The target is a BrnT family toxin from Phyllobacterium.

Its sequence: MSKFEWDEEKAKRNLRKHGVAFEILDQFEFDTAIEWIDDRYDYGEERIIATAFAGNKLYRLVYTMRGFAPRAISLREANRKEVDEYVRAKKQNMD

The starting nanobody, numbered sequentially along its chain: QVQLQESGGGLVQPGGSLRLSCAASGTSIRNSLMGWYRQAPGKERELVASIFGGVGKAYAESVEGRFTISRDNVKNTLYLQMNSLKPEDTAMYYCRDITTKSWGQGTQVTVSS

A model of the two together, with the target as the first chain:
Amino acid sequence: MSKFEWDEEKAKRNLRKHGVAFEILDQFEFDTAIEWIDDRYDYGEERIIATAFAGNKLYRLVYTMRGFAPRAISLREANRKEVDEYVRAKKQNMD
Amino acid sequence: QVQLQESGGGLVQPGGSLRLSCAASGTSIRNSLMGWYRQAPGKERELVASIFGGVGKAYAESVEGRFTISRDNVKNTLYLQMNSLKPEDTAMYYCRDITTKSWGQGTQVTVSS
Repeated sequence: MSKFEWDEEKAKRNLRKHGVAFEILDQFEFDTAIEWIDDRYDYGEERIIATAFAGNKLYRLVYTMRGFAPRAISLREANRKEVDEYVRAKKQNMD
Repeated sequence: QVQLQESGGGLVQPGGSLRLSCAASGTSIRNSLMGWYRQAPGKERELVASIFGGVGKAYAESVEGRFTISRDNVKNTLYLQMNSLKPEDTAMYYCRDITTKSWGQGTQVTVSS
């Protein structure tokens, strides 16, 4: 059962734009993710940005807590800068 | 078989603090949507806090700013830190793995002078 909710139209746009289906979120490894809150102005809800593996690829997810459950907003493969940031953060936490 | 075991309830004066724990077995809580519910006498069970991932947290208005949900993935344990307790917080508190729809047995919290 999926942990995430999402808007089907946003999922379709995300698939067209990024080539990534939201269903891959069932494979996300959140216990090793890097997450932070973007608390800048955005329609009165917080955005959470997570960089996490699904399989052997690293992804960047934007989600929000809508009511009491996570809701996916966008999902794409991590770019080189984000991969480098992930590696650096993991090295610092392992120190 | 999934089992959730709550502890940490008790009697506390108004303004006091308690920390509830929920030890999970038969499942890993680390990628689940987890929650704390409560049921006061004569009322329906209500979700008061949920946690997803390391940062995704949500609270009912009645407890926001006073309660903090957290988890320890190594100990496979969910926590609820309850500060500034009020008589209205008196209830049986339940841990739930919302993803698997599993419930704990509950732990009583009583806030009274």

Every structure and binding outcome here comes from computation, and none has been measured.

We begin with K to R at position 57, in CDR2, and T to V at position 99, in CDR3. This mutant is predicted to engage the target more strongly than the starting design. Residue 57 only grazes the target's M65 either way. T99 rested against the target's K3, while V99 brushes M1 and K3. Such light contacts don't explain the gain, but both mutations carry forward into the running best.

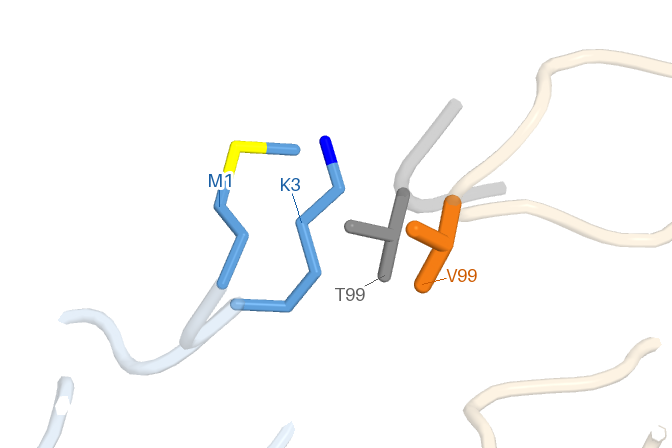
T to V at position 99 beside the target's M1 and K3, with the old side chain gray, the new one orange and target residues blue. These views use one predicted model apiece and draw its polar contacts as dashes; some don't hold up in repeat predictions, and the text doesn't count them.

With F to M at position 52, in CDR2, the predicted hold on the target loosens sharply. The phenylalanine sits in a hydrophobic patch formed by the target's F4, F30, Y63, M65 and P70. Methionine keeps most of these, losing Y63 and reaching K3. Perhaps a flexible chain fills the patch less well than a rigid one.

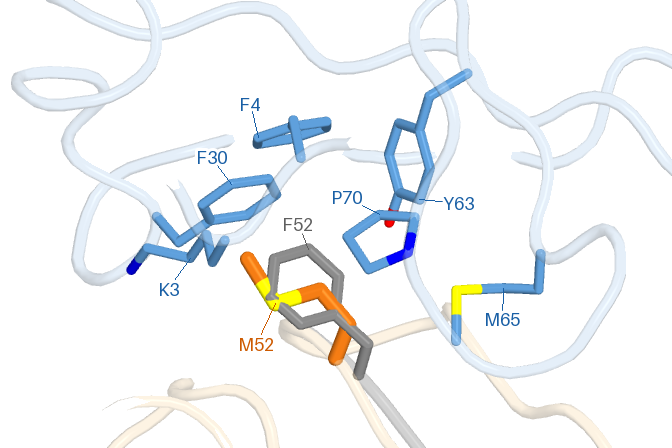
F to M at position 52, among the target's K3, F4, F30, Y63, M65 and P70.

If we made G to D at position 56 and Y to F at position 59, both in CDR2, binding would probably be badly compromised. G56 lies close to the target's I48, Y63 and M65, and Y59 skims its F68. The mutant has no reliable placement. An aspartate may crowd that largely nonpolar spot, though we can't separate the two mutations.

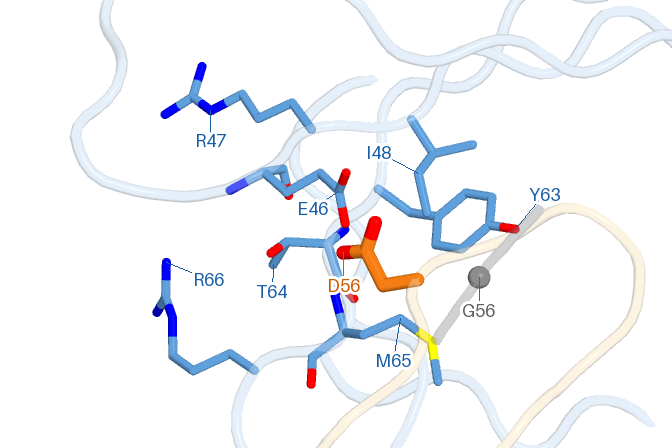
G to D at position 56, overlaid on the earlier pose, near the target's I48, Y63 and M65.

When we apply V to I at position 55 and Y to V at position 59, binding should persist about unchanged. In CDR2, V55 leans on the target's strand residues E35, I37 and I48, and isoleucine adds W36. Residue 59 still just brushes the target's F68, so its ring seems dispensable. We keep neither mutation.

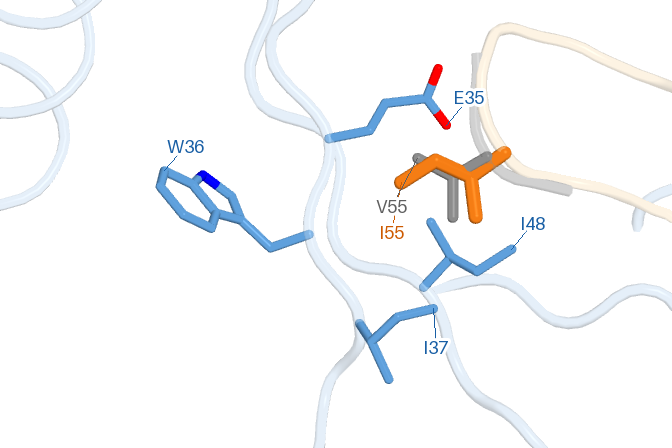
V to I at position 55, against the target's E35, W36, I37 and I48.

After F to E at position 52, the binder is expected to show a large loss in affinity. The ring's hydrophobic contacts give way to no dependable pose at all. The likely reason is the cost of stripping water from a carboxylate and burying it among nonpolar groups.

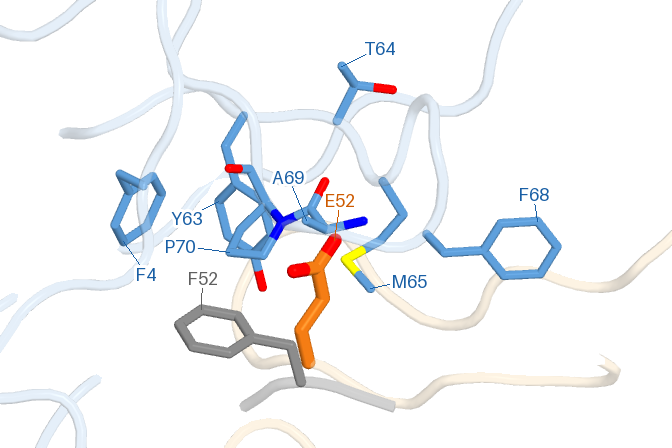
F to E at position 52, overlaid on the earlier pose, near the target's F4, Y63, M65 and P70.

The mutant with F to I at position 52 is predicted to engage the target more strongly than the running best. Isoleucine gives up the target's F4 and Y63, keeps F30, M65 and P70, and adds K3. Meanwhile the binder's N31, in CDR1, trades packing against the target's F30 for contact with E29 and hydrogen bonds involving K3 and D31. A compact, branched side chain may let CDR1 settle more closely. This becomes the running best.

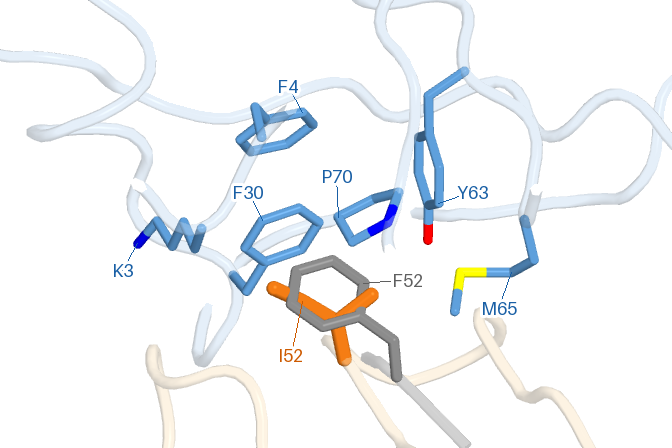
F to I at position 52, among the target's K3, F4, F30, Y63, M65 and P70.

With G to F at position 53 and G to A at position 56, the modelled hold loosens greatly. In CDR2, G53 lies just beside the target's F30 and E35, and the backbone of G56 hydrogen-bonds to its Y63. The mutant finds no trustworthy pose. Glycine allows close approach and unusual backbone angles, and either mutation might take that away.

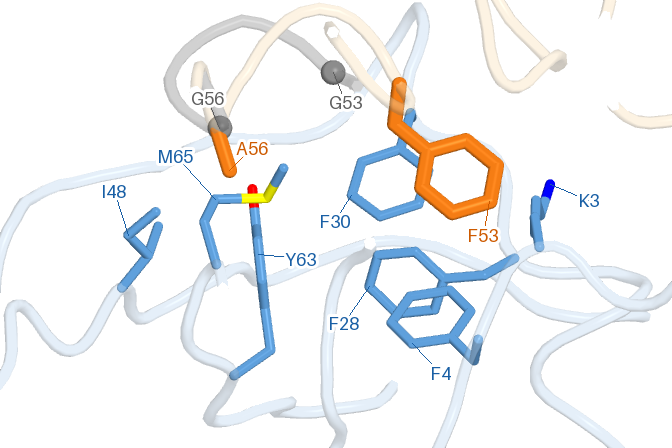
G to F at position 53 and G to A at position 56, overlaid on the earlier pose, near the target's F30, I48, Y63 and M65.

If we made N to D at position 31 and L to F at position 33, both in CDR1, binding would probably suffer severely. N31 hydrogen-bonds with the target's K3, F30 and D31. The aspartate loses those bonds and lies against D31, like charge against like. L33 covers the target's A69 and P70, and phenylalanine adds K3 and F68. Elsewhere, the binder's R30 loses its salt bridge to the target's D31, and G56 its bond to Y63. Repulsion and extra bulk are both plausible causes.

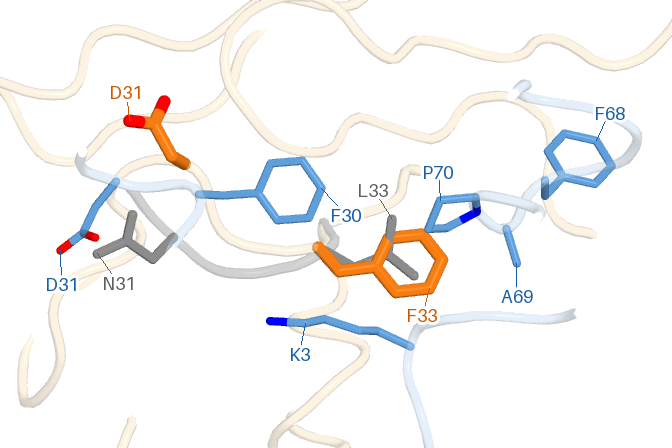
N to D at position 31 and L to F at position 33, with the old binder overlaid on the new pose, near the target's K3, D31, F68 and P70.

When we apply I to L at position 52 and A to M at position 58, both in CDR2, binding should weaken drastically. I52 fits the hydrophobic patch, and A58 nestles against the target's M65 and F68. The mutant cannot be placed with confidence. Leucine branches differently and methionine needs much more room than alanine, so either could spoil the fit.

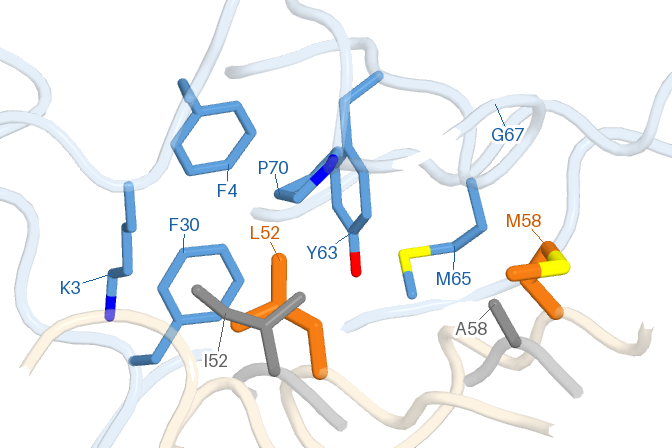
I to L at position 52 and A to M at position 58, near the target's F30, Y63, M65 and P70.

After G to I at position 56 and I to Y at position 98, we expect a steep loss in affinity. G56 supplied a backbone bond to the target's Y63, whereas I98, in CDR3, only grazed its M1. No convincing pose emerges. Every mutant replacing G56 has behaved this way, which suggests a need for glycine, although each carried a second mutation.

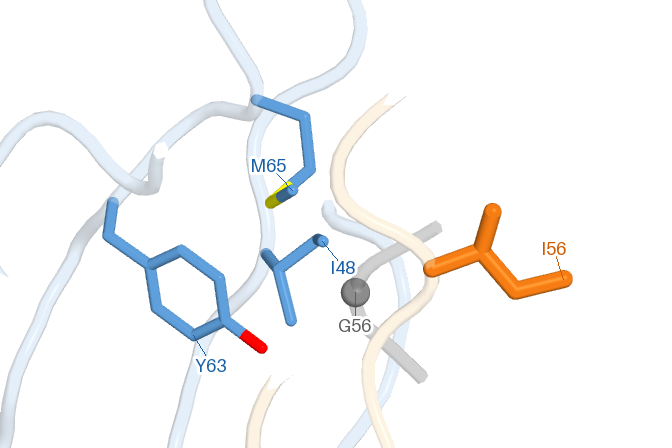
G to I at position 56, overlaid on the earlier pose, beside the target's I48, Y63 and M65.

The mutant with G to K at position 54, in CDR2, is predicted to engage the target less strongly than the running best. Its backbone still bonds to the target's E35, and the lysine adds a hydrogen bond to the backbone of the target's A33. But the binder's I52 loses contact with K3, so the new bond may come at the expense of fit nearby.

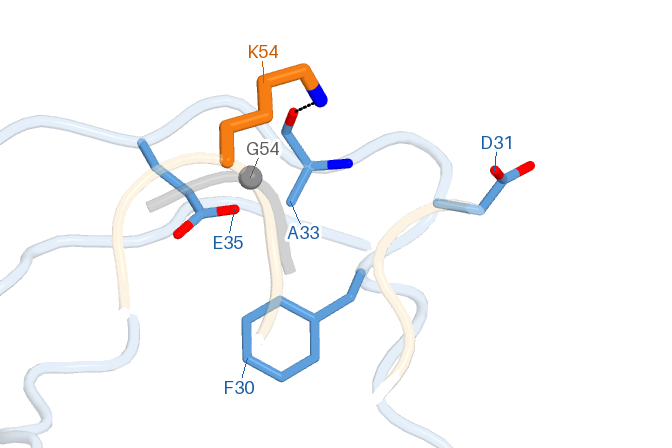
G to K at position 54, near the target's F30, D31, A33 and E35.

With L to H at position 33 and V to I at position 55, the computed hold loosens markedly. Histidine exchanges leucine's packing on the target's A69 and P70 for a hydrogen bond to the F68 backbone, while I55 again reaches W36. The binder shifts, and its R30 and N31 lose contacts. Since I55 was tolerated earlier, the polar histidine is the likelier cause.

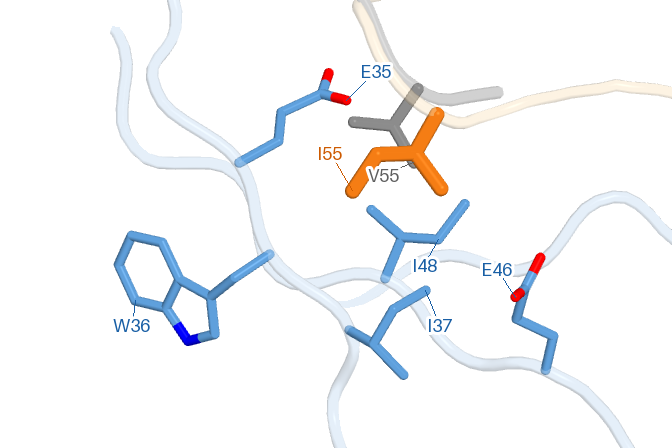
V to I at position 55, near the target's E35, W36, I37 and I48.

If we made V to L at position 55 and I to L at position 98, binding would probably improve. L55 keeps valine's contacts with the target's E35, I37 and I48 and adds W36, while residue 98 still only skims M1. Isoleucine also reached W36 without a gain, so that contact alone doesn't explain it. Leucine's shape may matter, or position 98 may contribute. Both mutations join the running best.

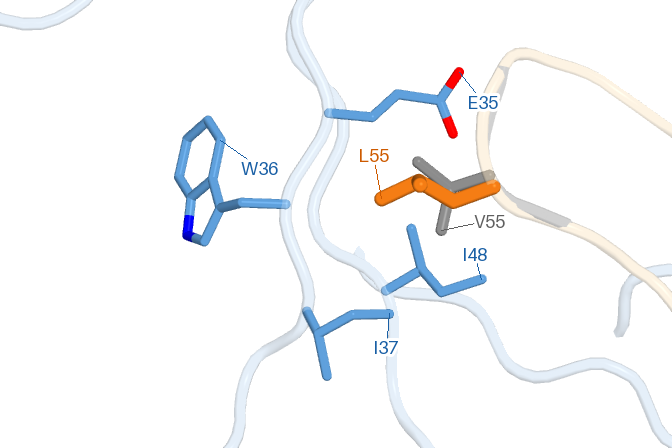
V to L at position 55, against the target's E35, W36, I37 and I48.

When we apply G to K at position 54 and K to G at position 101, binding should weaken. Residue 54 retains its backbone bond to the target's E35, but in CDR3 the glycine gives up K101's contact with M1. The binder's N31 also loses interactions with the target's K3, E29 and D31. K54 was unfavorable alone, so we can't say what G101 costs.

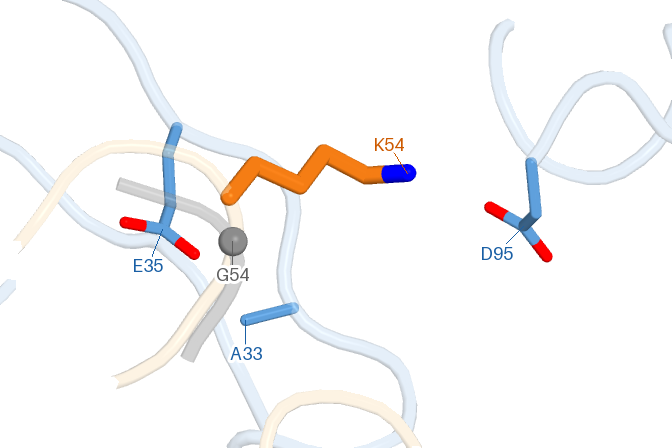
G to K at position 54, with the target's A33, E35 and D95.

After S to D at position 32 and G to K at position 54, we expect rough parity in affinity with the running best. Residue 32, in CDR1, has no lasting target contact either way. K54 keeps the backbone bond to the target's E35 and now lies against it, and the binder's L55 gains a backbone bond there too. N31 loses a bond to the target's D31, so gains and losses may cancel. Neither mutation is kept.

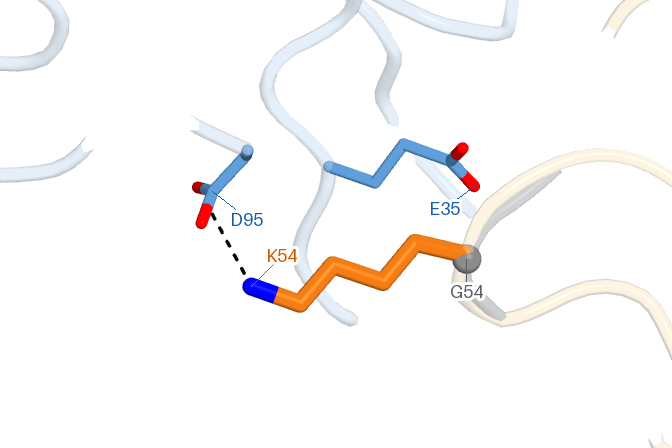
G to K at position 54, with the target's E35 and D95.

The mutant with S to D at position 28 and G to K at position 54 is predicted to engage the target about as strongly as the running best. Residue 28, in CDR1, makes no persistent contact before or after. K54 keeps its backbone bond to the target's E35, rests against it, and bonds to the backbones of F30 and D31. The binder's L55 gains a bond to E35, and V99 settles against M1. The contacts don't explain why these additions bring no gain, and the running best stands.

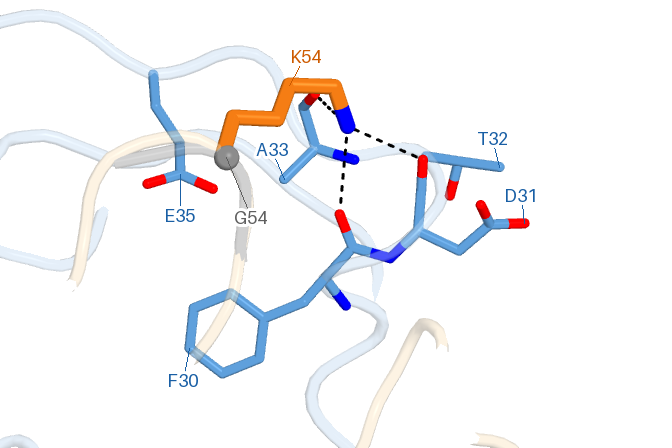
G to K at position 54, near the target's F30, D31, T32, A33 and E35.

The best design overall therefore carries I52, L55, R57, L98 and V99. It is predicted to bind far better than the start, with a confidently modelled interface.

Its sequence: QVQLQESGGGLVQPGGSLRLSCAASGTSIRNSLMGWYRQAPGKERELVASIIGGLGRAYAESVEGRFTISRDNVKNTLYLQMNSLKPEDTAMYYCRDLVTKSWGQGTQVTVSS

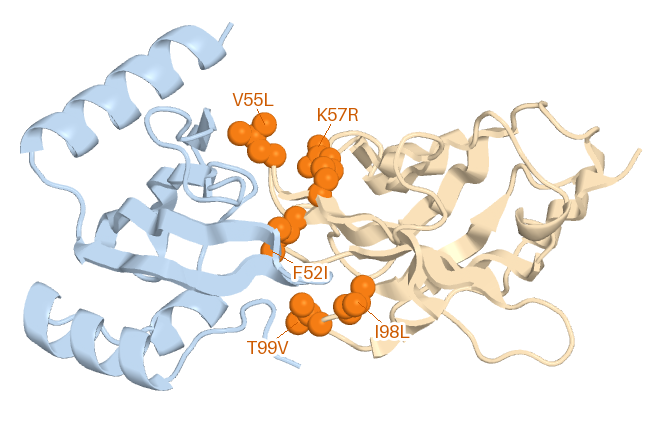
The final complex, with the target pale blue, the binder pale orange and side chains that differ from the start as orange spheres.

So what does this target want? The predictions favor a closely fitted, hydrophobic CDR2. Isoleucine does best at position 52, against the target's F30, M65 and P70, where methionine and glutamate do badly. Leucine at 55 covers the target's strand from E35 to I37, along with I48. The binder's L47, S50 and small A58 surround the target's F68, with S50 bonding to its backbone.

In CDR1, they favor R30 and a neutral, hydrogen-bonding N31 facing the target's acidic D31, with L33 over A69 and P70. In CDR3, V99 and K101 meet the target's K3 and M1 at the edge of the site.

They also favor keeping the binder's glycines at 53, 54 and 56, and lysine at 54 at best breaks even. They argue against charge at 52 and, from paired mutations only, against an acid at 31, a ring at 33 and bulk at 58. Added contacts often bring no predicted gain here, and what seems to count is a fit that leaves the neighboring loops well seated.